# Shaping a minibinder around a lysine on an AHH domain

A lysine has a split personality: a greasy stalk to lean against and a charged tip for hydrogen bonds. One sat on a helix of our target, an AHH domain-containing protein from Pseudomonadales, where a 69-residue minibinder met it in both ways.

Target sequence: MIDPLGLCSSKLNNALGGTTGDHLQAHHVIPEQIWKNHTSFFSAIGLGGDMDKKENGVLMPESEAKAKQMGRMFYHCGSHTKYSEGVDFEVSRISTAYSAGTITDSVARDKIAALQNRNRVLLQAPGVPGITPKRLG

Starting binder: RRSFSQLLFQFGLVLPGPSYRAFFEKHLPPDVDFDSDEDADAILEEIEKKLSPSDRETFRKFVEQYKKQ

In silico complex, binder last:
């Protein structure tokens, strides 16, 4: 399977300041599929076009060995459907509140930024003693 | 520094199984505030009671590390 990282990952990697051969991989905090599933919502709150900005990114170790070296819990290698479904859950709660009129677009933007910050911290989580680093599922 | 919700998401990502959305739907109150730690201790105790013995041991390691921060 050809890795689709060449186009989208390059833009995000450049925004994050990554370098070739550093054994780090650029990762969308809100995955591309989730962003695209909510395109109307992101456009409505003024974030259309922000998917590849650094605020939606993190550099992750690309292997278990690199994660161990960095003292990290997670590494990014391949698909991450489980992570993506969790993010979709969080985005959907915000989108629903916005559509119901219980929050403004400004509050929705703040909640998306908070979601991105929380998940960036999650993806950079330190290892837990006695637990081997996990591939982001 | 991890929040209460980040602890739960991290633990959910480590568990075997389909997705941590299913874990949250099974174990969390539907109105939980992911931006607040107010009810964290009570919720953590309720989750621990519902886990298998081996998952419970793993969960305690995550809770211990969360509390050290």
């Amino acid at each position: 399977m050809i890795d689709p990282l060449g186009l989208c990952s390059s833009k995000l990697n450049n925004a994050l300041g990554g370098t070739t051969g550093d054994h780090l991989q650029a990762h969308h905090v809100i995955p591309e599929q989730i962003w695209k599933n909510h395109t109307s919502f992101f456009s409505a709150i003024g974030l259309g076009g922000d998917m590849d900005k650094k605020e939606n990114g993190v550099l992750m170790p690309e292997s278990e060995a690199k994660a161990k070296q960095m003292g990290r819990m997670f590494y990014h290698c391949g698909s991450h459907t489980k992570y993506s479904e969790g993010v979709d859950f969080e985005v959907s709660r915000i989108s629903t509140a916005y559509s119901a009129g219980t929050i403004t677009d400004s509050v929705a933007r703040d909640k998306i930024a908070a979601l991105q910050n929380r998940n960036r911290v999650l993806l950079q989580a330190p290892g837990v003693p006695g637990i081997t680093p996990k591939r982001l599922g | 520094r991890r929040s209460f919700s980040q602890l739960l998401f991290q633990f959910g990502l480590v568990l075997p199984g389909p997705s941590y959305r299913a874990f949250f739907e099974k174990h969390l109150p539907p109105d939980v505030d992911f931006d607040s730690d107010e009810d964290a201790d009570a919720i953590l105790e309720e989750i621990e009671k519902k886990l298998s013995p081996s998952d419970r041991e793993t969960f305690r390691k995550f809770v211990e590390q969360y509390k050290k921060q």

Every structure and outcome here was computed, so these are predictions of binding with no measurements behind them.

That lysine was the target's Lys82. The binder's first helix lay against it and the nearby Phe74, Tyr83 and Leu122. The second helix touched the target's Gly86 and Phe89, and the fourth met a target loop carrying Val128 and Ile131. Each step mutated the template, meaning the best design so far, and was judged against it.

## The first helix and the loop after it

Step 1, R2L+F9R, was predicted to boost binding. Near the binder's N-terminus, Arg2 had only grazed the target's Val121, whereas Leu2 settled against Val121 and Ala125. In the first helix, Phe9 had rested on the target's Leu122. Arg9 kept that contact and added one with Gly86, a salt bridge to Glu90, and hydrogen bonds to Asn119 and the Tyr83 backbone. Arginine's long stalk and polar tip seemed well suited to this mixed surface, though neither mutation was tested alone. Both entered the template.

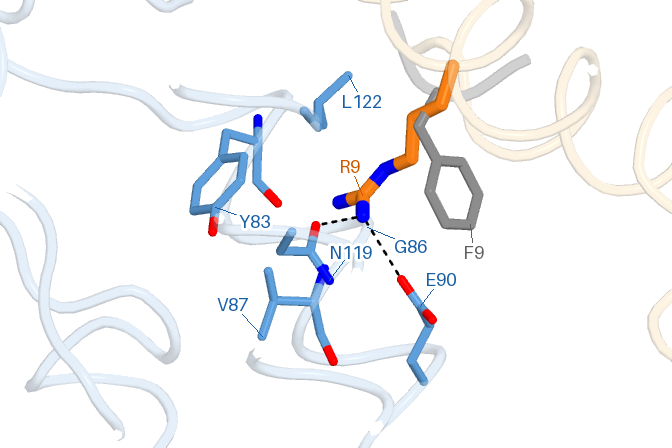
F9R near the target's Tyr83, Glu90, Asn119 and Leu122, with the old side chain in gray, the new one in orange and target residues in blue. Each close-up shows one of several predicted models, with close polar atoms joined by dashes; only those that persist from model to model count as bonds in the text.

G17A, in step 2, was predicted to be harmless but no real help. The binder's loop residue Gly17 had brushed the target's Lys82, and Ala17 made a backbone hydrogen bond to it. The new bond brought no clear advantage, and glycine stayed.

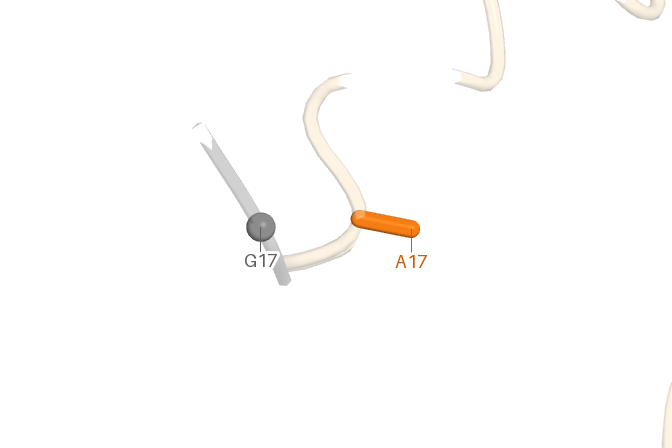
G17A, with no target residue near enough to draw.

## The fourth helix

Step 3 tried F62Y, which was predicted to diminish binding. In the binder's fourth helix, Phe62 lay against the target's Met73, Val128 and Ile131, and Tyr62 touched the same three. The contacts offered no explanation, but the added hydroxyl may have been a poor match for such oily neighbors.

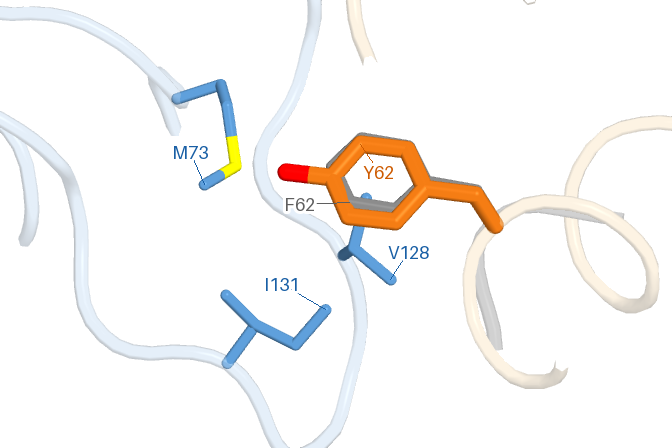
F62Y beside the target's Met73, Val128 and Ile131.

With F62D in step 4, predicted binding fell sharply. The binder could no longer be placed reliably on the target, so there were no new contacts to inspect. A short, charged aspartate would be a costly substitute for a ring nestled among Met73, Val128 and Ile131 of the target.

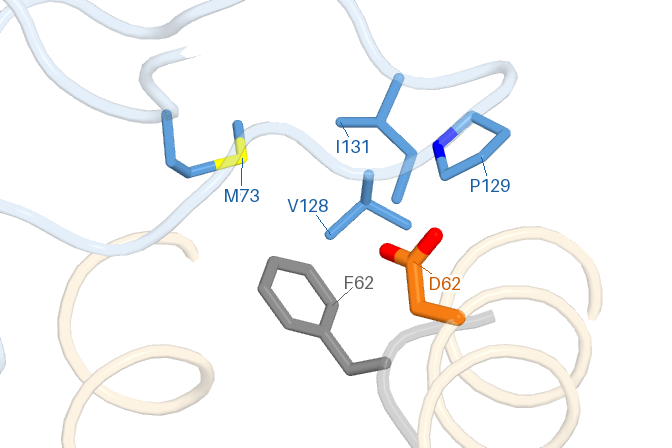
F62D laid onto the earlier design's pose, with the target's Met73, Val128, Pro129 and Ile131.

## Along the Lys82 helix

P16F, step 5, was predicted to be very harmful. Pro16, in the loop after the binder's first helix, had scarcely touched the target's Lys82, and the variant had no dependable bound pose. Proline may have been holding the loop in shape, or the phenyl ring may have lacked room.

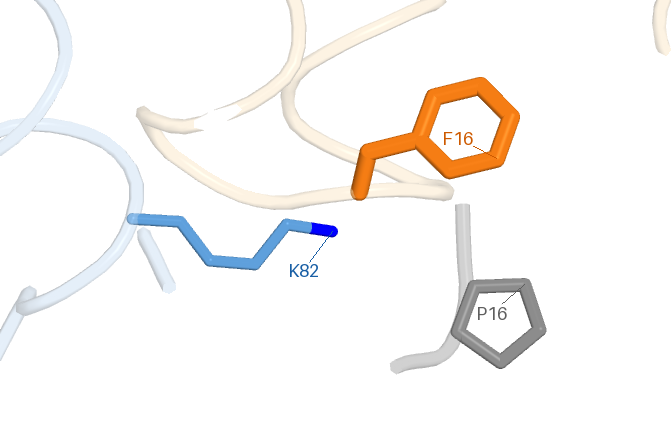
P16F laid onto the earlier design's pose, next to the target's Lys82.

Step 6 combined R9E+S19L and was predicted to diminish binding severely. No convincing complex emerged. Glutamate in place of the binder's Arg9 would set a negative charge near the target's Glu90, where a salt bridge had been. That was the likelier culprit, since the binder's loop residue Ser19 had only skimmed the target's Glu85, but the two effects could not be separated.

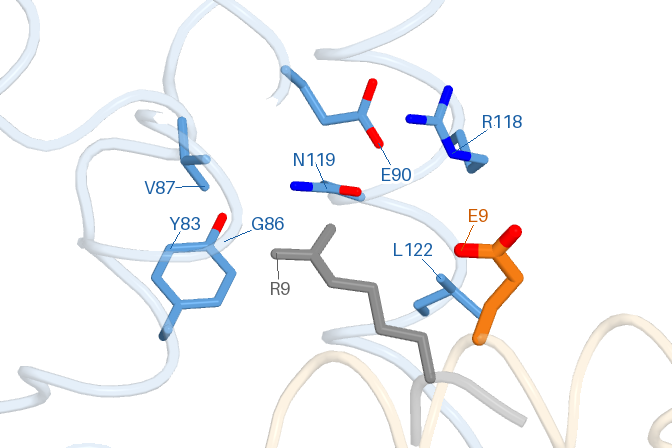
R9E among the target's Tyr83, Glu90, Asn119 and Leu122.

## The Val128 and Ile131 patch

In step 7, F62Q was predicted to do great harm to binding. The binder again lacked a trustworthy pose. Glutamine is uncharged, so the target patch under Phe62 appeared to disfavor polar groups in general.

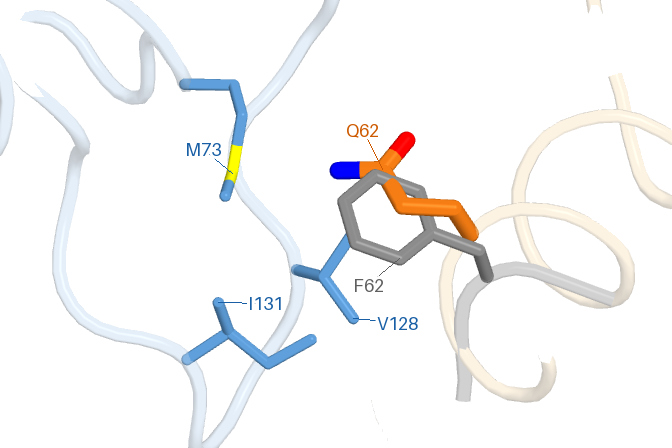
F62Q with the target's Met73, Val128 and Ile131.

F62L followed in step 8 and was predicted to be helpful. Leu62 gave up the target's Met73 but held on to Val128 and Ile131, while the binder's Lys61 gained a hydrogen bond to the target's Gly130 backbone. Taken with the tyrosine, aspartate and glutamine variants, this suggested that the position needed a purely nonpolar side chain, and that a smaller one let the helix settle more comfortably. Leu62 was carried forward.

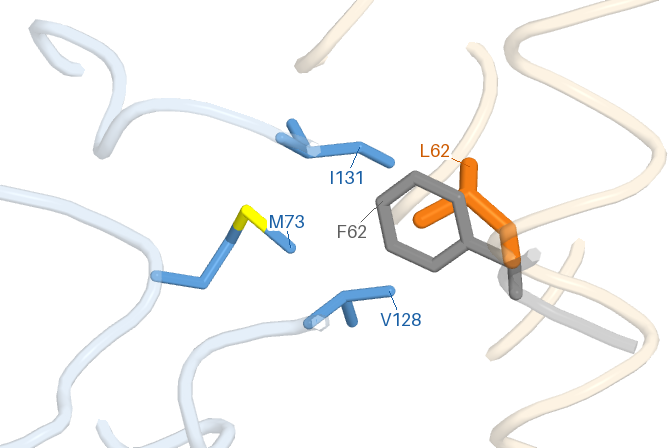
F62L alongside the target's Met73, Val128 and Ile131.

## Either end of the first helix

Step 9 introduced P18I, and the prediction was a boost in binding. The binder's loop residue Pro18 had grazed the target's Lys82, and Ile18 made no lasting contact at all. Nearby, the binder's Tyr20 gained packing against the target's Lys82 and Glu85, plus a hydrogen bond to the Lys82 backbone.

There were losses too: the binder's Gln10 left the target's Phe74, Val14 left Met73, and Gly12 lost its backbone bond to Lys82. Removing a rigid proline may have let the loop and second helix reseat themselves. The mutation joined the template.

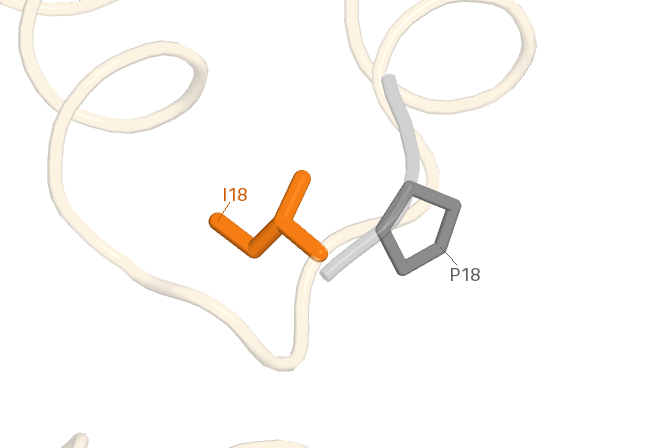
P18I, with the old binder laid onto the new pose and no target residue close enough to show.

The pair Q6R+D31E, in step 10, was predicted to be highly harmful. Gln6, in the binder's first helix, had hydrogen-bonded to the target's Arg118 backbone and leaned on Arg118 and Val121. The binder's loop residue Asp31 had only just reached the target's Lys111. The variant could not be positioned with confidence. Repulsion between Arg6 and the target's Arg118 was plausible, but either mutation could have contributed.

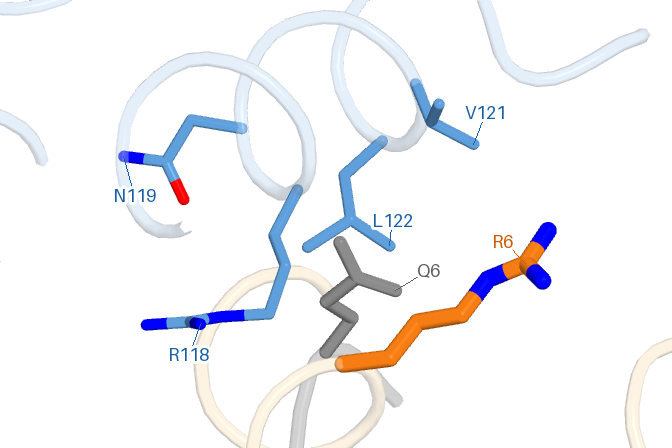
Q6R near the target's Arg118, Asn119, Val121 and Leu122.

On its own, Q6D in step 11 was predicted to diminish binding. Asp6 made only glancing contact with the target's Arg118, Val121 and Leu122, and the hydrogen bond was gone. Aspartate is shorter than glutamine and cannot donate that bond, which probably mattered more than offering Arg118 an opposite charge. Elsewhere, the binder's Tyr20 lost its bond to the target's Lys82 and its contact with Glu85, and Leu28 came away from Phe89.

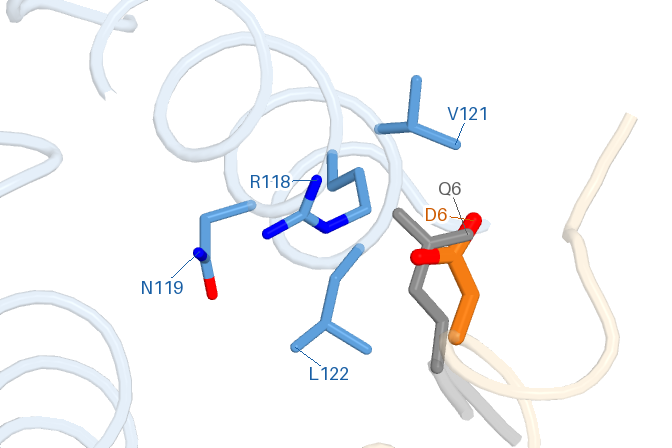
Q6D with the target's Arg118, Asn119, Val121 and Leu122.

## Around the rim of the interface

For E57A, step 12, the predicted effect on binding was helpful. Neither residue at this position in the binder's fourth helix touched the target consistently. The binder's Val14 regained the target's Met73, while Tyr20 lost its bond to Lys82 and its packing on Glu85 and Gly86. These shifts did not explain the gain, although alanine's taste for helices might have steadied the fold. The template took on Ala57.

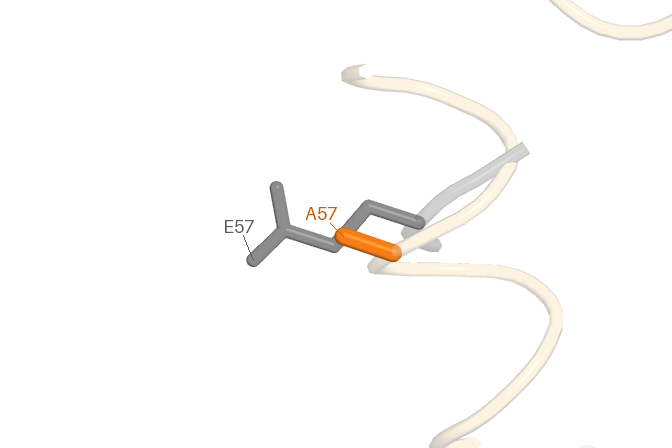
E57A, with no target residue within drawing range.

Step 13, G12Q+A22Q, was predicted to be harmful. In the binder's first helix, Gln12 made a backbone hydrogen bond to the target's Lys82, which Gly12 had only brushed. Position 22, in the second helix, had no steady contact before or after. That helix's contacts shifted, however: Tyr20 moved from the target's Lys82 to Gly86 and Phe89, and Phe24 lost both of those. The lost packing may have outweighed the new bond, with neither mutation singled out.

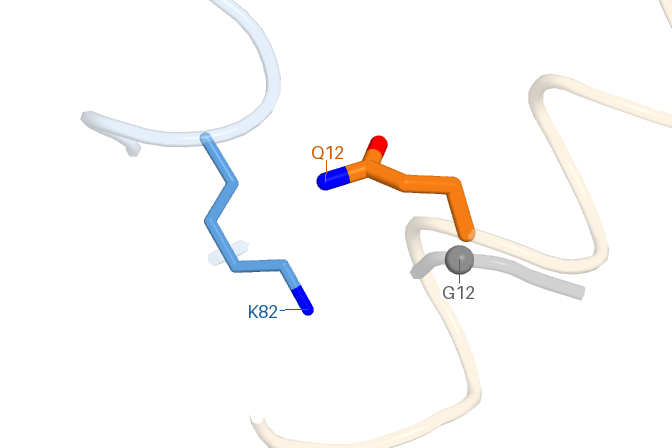
G12Q beside the target's Lys82.

A steep drop in binding was predicted for D35F in step 14. The binder's loop residue Asp35 had no stable target contact in the template, yet the variant lost any reliable pose. Asp35 had paired with the target's Arg118 in the starting design, so its charge may still have been useful, or it may have supported the loop.

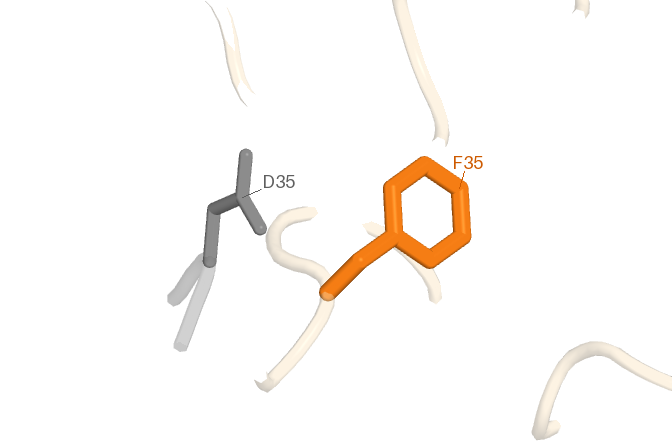
D35F, with no target residue close enough to appear.

## The central hydrophobic contacts

Step 15 made F24E, which was predicted to diminish binding. From the binder's second helix, Phe24 had covered the target's Gly86 and Phe89, but Glu24 reached only Phe89. Glycine leaves an open spot on a helix that a flat ring can cover, and a carboxylate was probably a poor replacement. The binder's Pro30 picked up the target's Arg93, but Tyr20 lost Lys82, Val32 lost Arg118, and Asp33 lost its salt bridge to Lys111.

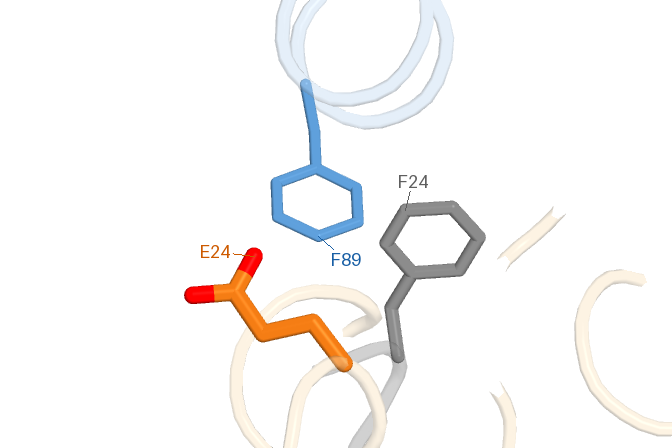
F24E by the target's Phe89, with the old binder laid onto the new pose.

L13H, in step 16, was predicted to harm binding badly. Leu13 of the binder's first helix had nestled among the target's Phe74, Lys82, Tyr83 and Leu122. His13 kept the first three but lost Leu122, and its polar ring likely suited this greasy pocket poorly. The binder's Tyr20, Phe24 and Val32 each shed a contact as well. New contacts from Gln10 to the target's Phe74 and from Asp35 to Arg118 did not compensate.

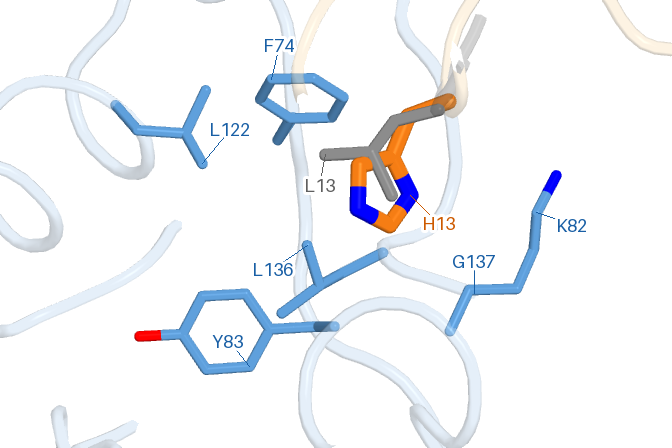
L13H among the target's Phe74, Lys82, Tyr83, Leu122, Leu136 and Gly137.

## The binder's supporting loops and third helix

In step 17, S19T+L44I was predicted to diminish binding greatly. Neither the binder's loop position 19 nor third-helix position 44 had a steady target contact, before or after. Even so, the binder's Tyr20 left the target's Lys82, and Phe24 left Gly86 and Phe89. Gln10 gained the target's Phe74, and Gly12 and Leu15 gained backbone bonds to Lys82. Both new side chains branch close to the backbone, so either might have disturbed the fold that presented the second helix.

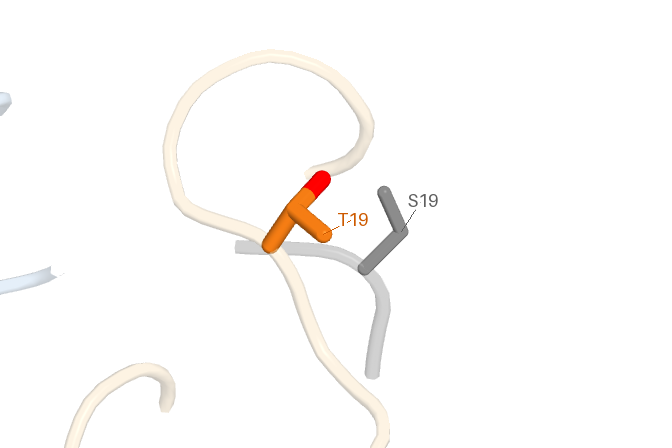
S19T, with no target residue near enough to include.

Step 18, D37E, was predicted to be harmful. This binder loop position made no persistent target contact with either residue, and the charge was unchanged. The contacts left the result unexplained.

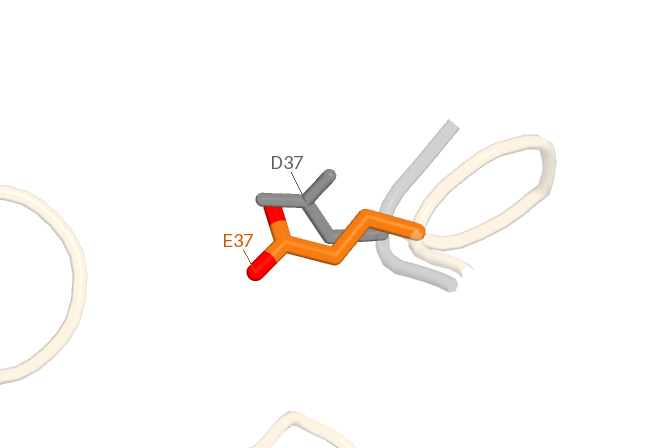
D37E, with no target residue close enough to draw.

## The whole interface

The best design was the template from step 12, carrying R2L+F9R+P18I+E57A+F62L. It was predicted to bind far better than the starting binder, with a confidently modelled interface.

Final binder: RLSFSQLLRQFGLVLPGISYRAFFEKHLPPDVDFDSDEDADAILEEIEKKLSPSDRATFRKLVEQYKKQ

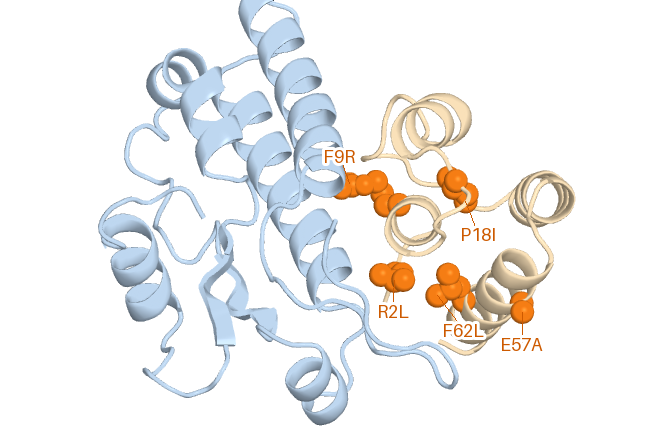
The final complex, with the target in pale blue, the binder in pale orange and the side chains that differ from the start as orange spheres.

The predictions favored a binder with well-matched nonpolar side chains at three places: Leu13 in the target's Phe74, Lys82, Tyr83 and Leu122 pocket, Phe24 over Gly86 and Phe89, and Leu62 by Ile131. At the edges, they favored the binder's Gln6, which could donate a hydrogen bond to the target's Arg118 backbone. They also favored Arg9 reaching the target's Glu90 and Asn119, together with Leu2 on Val121, a pair whose benefit was only seen jointly. Salt bridges from the binder's Arg21 to Glu85, and from Asp33 to Lys111 and Arg118, rounded out the modelled interface but were never tested directly.

The predictions argued against polar or charged replacements at binder positions 13, 24 and 62, aspartate at 6, and phenylalanine at loop positions 16 and 35. Glutamate at 9 and arginine at 6 were suspect, though each came with a second mutation. Extra backbone bonds to the target's Lys82 were no guarantee of better predicted binding, and residues with no steady contact, such as the binder's Ile18, Asp37 and Ala57, deserved as much care as those touching the target.